Mutating a minibinder against ribosomal protein uS15

The target is small ribosomal subunit protein uS15 from Chlamydia abortus.

Target sequence: MSLDKGTKEEITKKFQLHEKDTGSADVQIAILTEHITELKEHLKRSPKDQNSRLALLKLVGQRRKLLEYLNSTDTERYKNLISRLNLRK

Starting binder sequence: DDDETAATAEILKFLISLIAERARRADDPDSPRNRAIVRLGAEALADYERTGSSARMYAWFRRYPND

In silico complex, binder last:
Amino acid sequence: MSLDKGTKEEITKKFQLHEKDTGSADVQIAILTEHITELKEHLKRSPKDQNSRLALLKLVGQRRKLLEYLNSTDTERYKNLISRLNLRK
Amino acid sequence: DDDETAATAEILKFLISLIAERARRADDPDSPRNRAIVRLGAEALADYERTGSSARMYAWFRRYPND
Repeated sequence: MSLDKGTKEEITKKFQLHEKDTGSADVQIAILTEHITELKEHLKRSPKDQNSRLALLKLVGQRRKLLEYLNSTDTERYKNLISRLNLRK
Repeated sequence: DDDETAATAEILKFLISLIAERARRADDPDSPRNRAIVRLGAEALADYERTGSSARMYAWFRRYPND
């Protein structure tokens, strides 16, 4: 089963830059992080799912690119986001 | 920058471990392909531990994405 809808809405509200923000790098990275976690847990249960493995690698690549963009444009937002998402160790 | 790379590396490590475990439990775990998957996966993980670079893990995964 996919990520809880209420959890996705909570993530969007926590990371949006303002109430109408549905597409900022912060929001996109936060949602990608939750999707990555969901796929990782799915793959623990269904290791042979080729589509999910490909999707997981794609999402990780997308998140990495957005994080590089954010770090290059606003290092303080990048550091705050990294901390809030526990992307350090 | 290193912090983001470490978090990405954890996901790559998970994927490598998952695929290697599947190869160890396959119907023919001693096949040259399955043995190579396990060995090269372990080498990629060790390289990350030694150097901090995820480059070899990425190269490994591109080679064995769908086993």

All structures and binding outcomes described here are computational predictions, not measurements.

The first design, P65Y/N66E in the binder's third helix, ranks worse than the start. Neither sequence is placed reliably on the target, so contacts cannot explain the difference, and the start remains the working design.

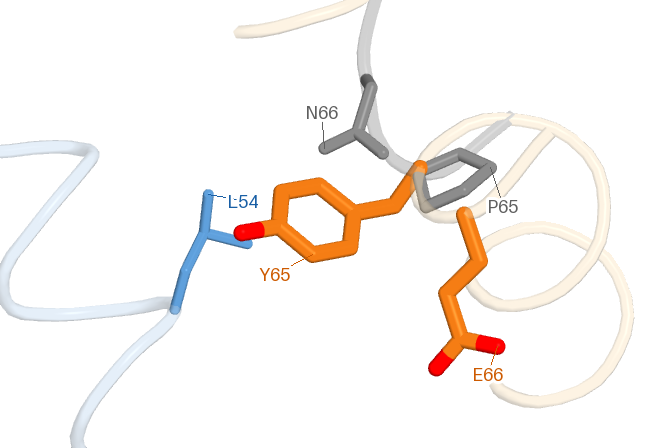
P65Y/N66E near target Leu54, with the old binder laid onto the new pose, old side chains in gray, new ones in orange and target residues in blue. The close-ups each come from a single predicted structure, whose polar contacts are dashed; the text goes by what most predictions agree on, which may be fewer bonds.

With F14I/I19R/N66L, predicted binding is reduced. The first helix loses an aromatic ring and gains a charge, while the third gains a leucine, but there is still no dependable pose to interpret.

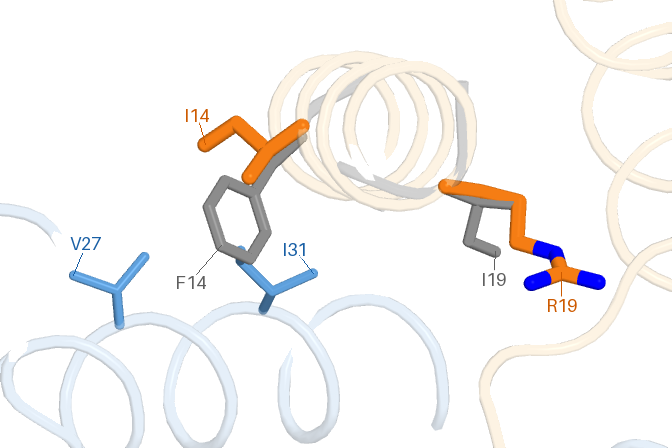
F14I/I19R near target Val27 and Ile31, with the old binder overlaid on the new pose.

A7D leaves predicted binding essentially unchanged. The added carboxylate on the first helix does not settle the binder's placement and is not kept.

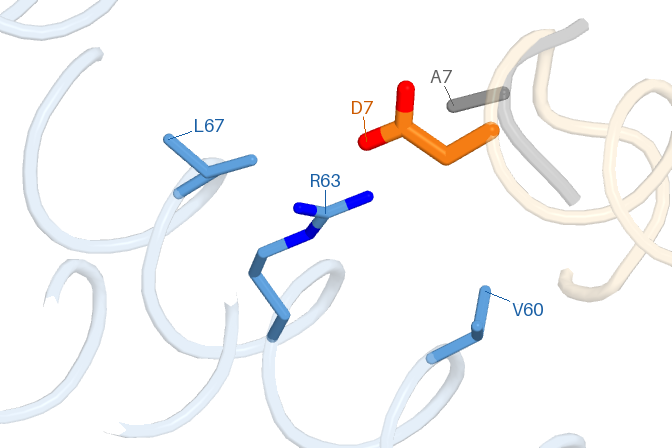
A7D near target Val60, Arg63 and Leu67, with the old binder overlaid on the new pose.

T5D/I11V/R22E ranks better and becomes the working design. The first helix now has a defined place on the target. Binder Val11 rests against target Leu56 and Val60, while on either side Asp5 and Glu22 form salt bridges with target Arg64 and Arg53, respectively. Acids flanking a compact hydrophobic residue plausibly suit this nonpolar patch bordered by arginines, although no single mutation can be credited.

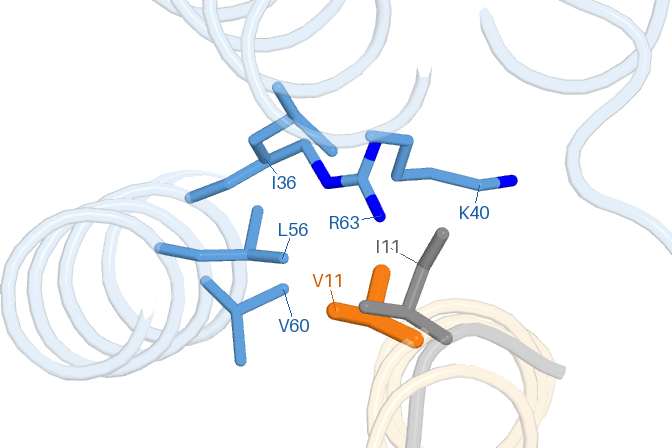
I11V among target Ile36, Lys40, Leu56, Val60 and Arg63.

D3E/E4V/V11A is predicted to be tolerated, without gain, and is not adopted. Binder Glu3 reaches target Ile82 and Arg88, and Val4 removes a close approach of like charges at target Glu68 while still meeting Leu67. However, binder Ala11 keeps only target Val60, losing Leu56, and binder Leu15 loses target Leu57. These gains and losses may cancel.

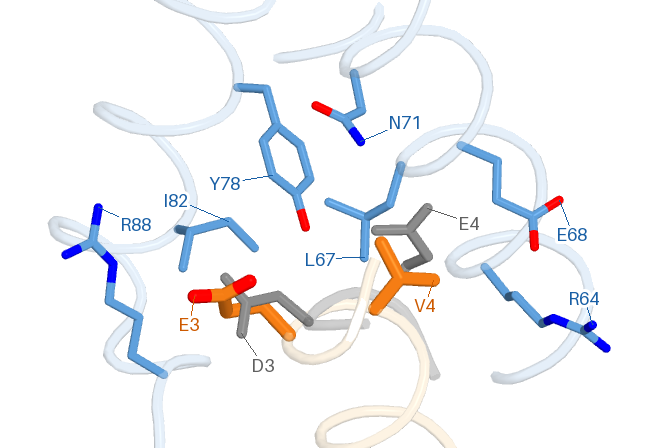
D3E/E4V with target Arg64, Leu67, Glu68, Tyr78, Ile82 and Arg88.

D5W/A7T ranks about level with the working design, which is retained. Binder Trp5 trades the salt bridge for packing against target Arg64, Leu67 and Glu68, and Thr7 hydrogen bonds to target Arg63, as the alanine backbone did. The pose shifts, pairing binder Asp3 with target Lys89 but separating binder Glu10 from target Lys40, apparently an even exchange.

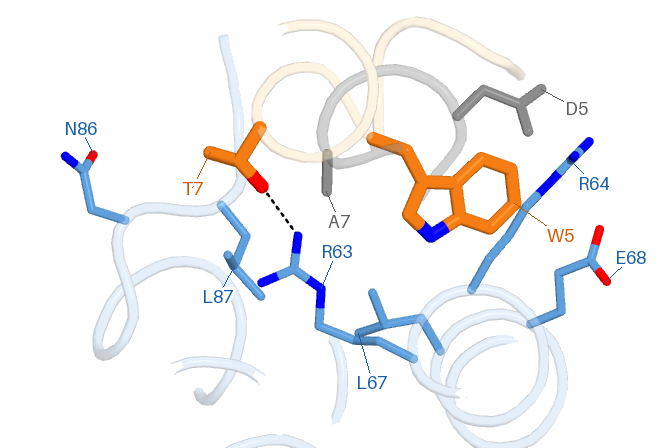
D5W/A7T with target Arg63, Arg64, Leu67, Glu68 and Leu87.

V11Y is predicted to be severely damaging. Binder Val11 sat against target Leu56 and Val60, whereas with tyrosine the binder has no reliable placement. The large ring probably cannot fit where the helices approach closely.

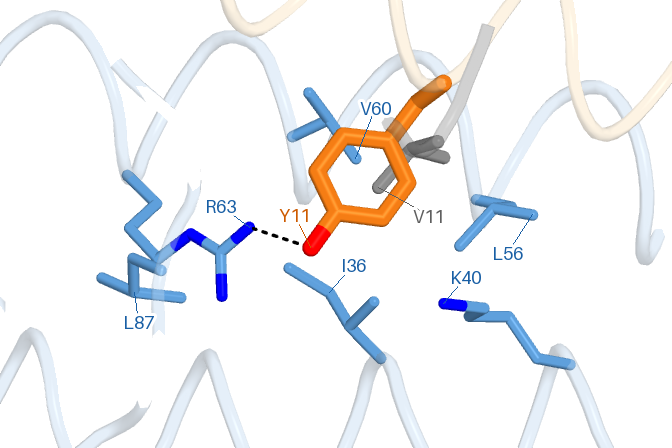
V11Y among target Ile36, Lys40, Leu56, Val60 and Arg63.

Predicted binding is improved by R25L/N66Q, and both mutations are carried forward. Binder Asn66 only grazed target Gln50, while the longer Gln66 lies against target Leu54. Binder position 25 makes no persistent contact as arginine or leucine. The new packing is thus the more visible explanation, though an indirect contribution from R25L cannot be excluded.

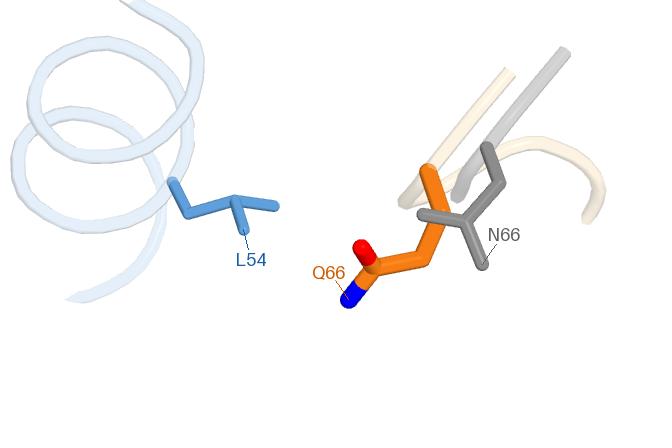
N66Q beside target Leu54, with the old binder overlaid on the new pose.

E4N/F14I/E22Q ranks far worse, and the pose becomes uncertain. In the working design, binder Glu4 meets target Leu67, Glu68 and Tyr78, Phe14 spans target Lys40, Leu43, Lys44 and Leu56, and Glu22 pairs with target Arg53. Losing the broad ring or the charge pair could each be costly, but their effects are not separated.

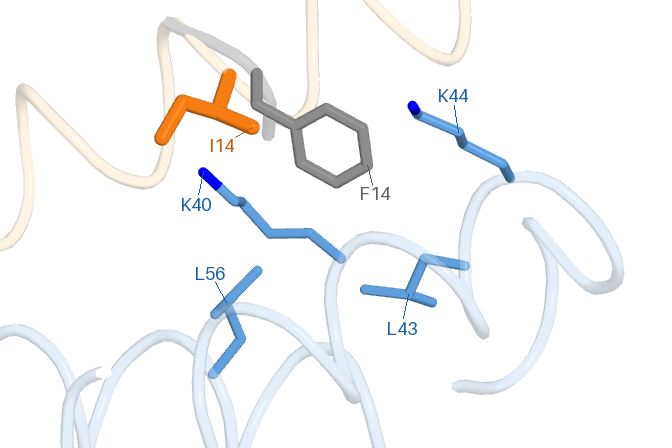
F14I with target Lys40, Leu43, Lys44 and Leu56.

A7Y/L15P/Y58V sharply reduces predicted binding and leaves no trustworthy pose. Binder Ala7 lay close to target Arg63 and Leu87, where tyrosine may be too large. Binder Leu15 covered target Arg53, Leu56 and Leu57, and proline would probably both lose that packing and distort the helix. Binder Tyr58 had only marginal contact.

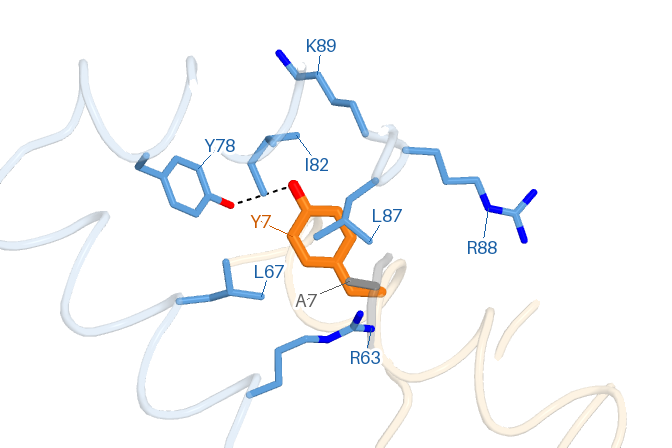
A7Y with target Arg63, Leu67, Tyr78, Ile82 and Leu87.

P65F is predicted to be strongly advantageous and enters the working design. Binder Pro65 had no lasting contact, but Phe65 lies across target Arg53, Leu54 and Leu57. Its neighbour Tyr64 gains hydrogen bonds to target Gln50 and Arg53, although binder Asp5 loses its salt bridge. The ring likely anchors the third helix on a nonpolar surface. The similar P65Y came with N66E in a binder lacking a settled pose, which may explain its different outcome.

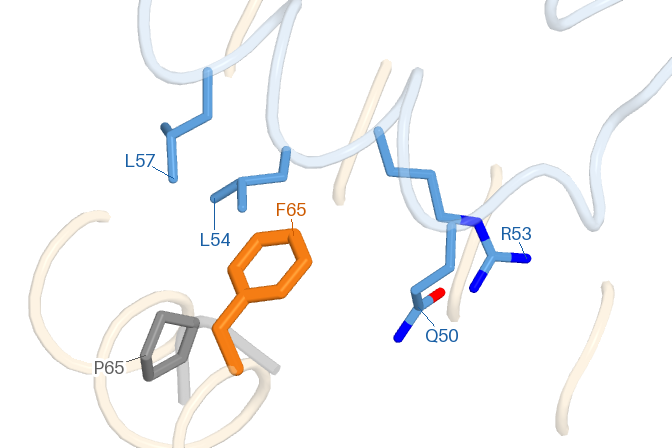
P65F with target Gln50, Arg53, Leu54 and Leu57.

Under L12K/E22W, predicted binding falls steeply and the placement is no longer dependable. Tryptophan cannot replace the salt bridge from binder Glu22 to target Arg53, and lysine brings a charge to where binder Leu12 brushed target Leu57 and Val60. Either change could be responsible.

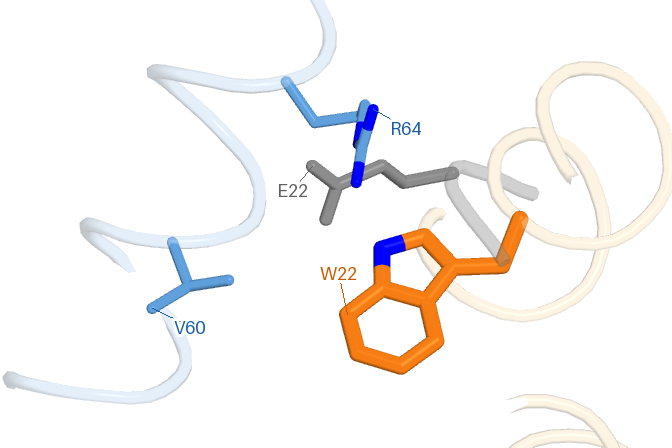
E22W near target Val60 and Arg64, with the old binder overlaid on the new pose.

A7V/V11Y/I19W ranks much worse, again without a reliable pose. It enlarges binder residues that faced target Leu87, Leu56 and Val60, and Arg53. Since V11Y was severely damaging alone, it may suffice here, and little can be inferred about its companions.

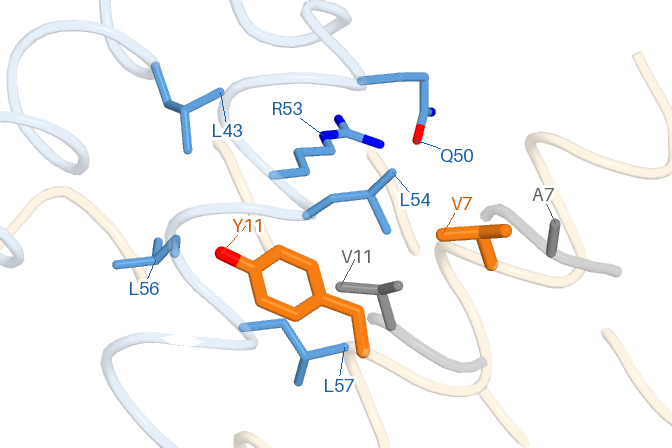
A7V/V11Y near target Leu43, Arg53, Leu56 and Leu57, with the old binder overlaid on the new pose.

D3Y/E4F/I19E is predicted to be highly damaging, although a pose persists. Binder Tyr3 stays peripheral, and Glu19 adds a salt bridge to the packing Ile19 made with target Arg53. Binder Phe4 reaches target Asn71 but gives up Leu67 and the hydrogen bonds to Tyr78. Elsewhere, binder Asp1 and Asp5 pair with target Arg64, while Glu10 loses target Lys40 and Leu15 loses target Arg53 and Leu57. The new salt bridges seemingly cannot offset these losses.

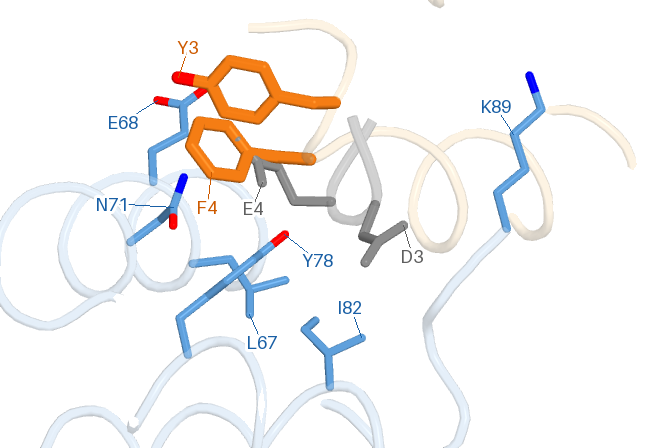
D3Y/E4F with target Leu67, Glu68, Asn71 and Tyr78.

For E4I/A6E/L40E, predicted binding is about unchanged, and the working design stands. Binder Ile4 keeps the packing of Glu4 without placing a charge beside target Glu68, but forgoes hydrogen bonding to target Tyr78. Binder Glu6 loses alanine's contact with target Lys89, binder Tyr64 loses its hydrogen bonds, and position 40 in the binder's second helix still has no stable contact. Relief of repulsion may balance the losses.

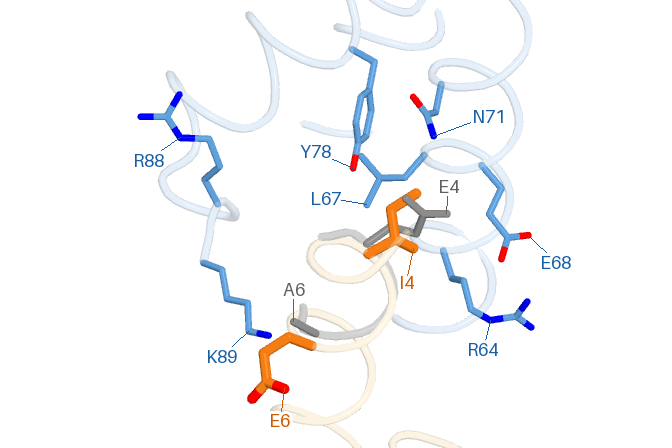
E4I/A6E with target Arg64, Leu67, Glu68, Tyr78 and Lys89.

The best design overall carries T5D/I11V/R22E/R25L/P65F/N66Q. It ranks far better than the start, and its interface is predicted with moderate confidence.

Final binder sequence: DDDEDAATAEVLKFLISLIAEEARLADDPDSPRNRAIVRLGAEALADYERTGSSARMYAWFRRYFQD

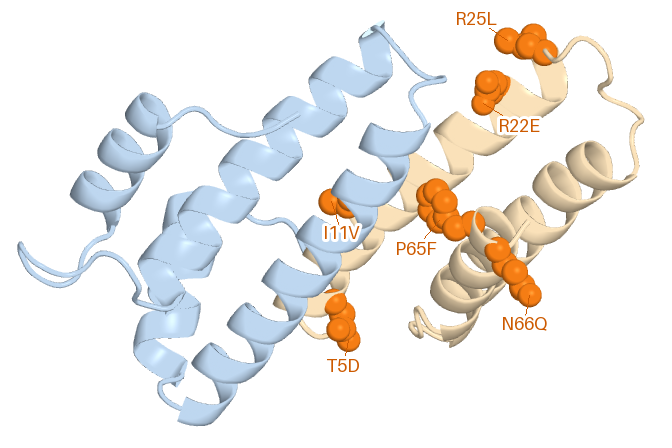
The final complex, with the target in pale blue, the binder in pale orange and side chains that differ from the start as orange spheres.

The predictions favor a binder whose first helix lays hydrophobic side chains along target Leu43, Leu56, Leu57 and Val60. Binder position 11 suits a small residue such as valine, followed by the larger Phe14, Leu15, Leu18 and Ile19, whose importance is inferred mainly from their contacts. At the edges, acidic binder Glu10 and Glu22 complement target Lys40 and Arg53. On the third helix, the best-supported feature is Phe65 against target Arg53, Leu54 and Leu57, accompanied by packing from binder Phe61 and hydrogen bonds from binder Tyr64. Within combined mutations, binder position 4 accepts valine or isoleucine in place of glutamate, and position 7 accepts threonine in place of alanine.

The predictions most clearly disfavor a bulky tyrosine at binder position 11. Less certainly, because the mutations came in groups, they argue against proline within the first helix, removing the ring at position 14 or the acid at position 22, and gaining salt bridges at the expense of central hydrophobic packing.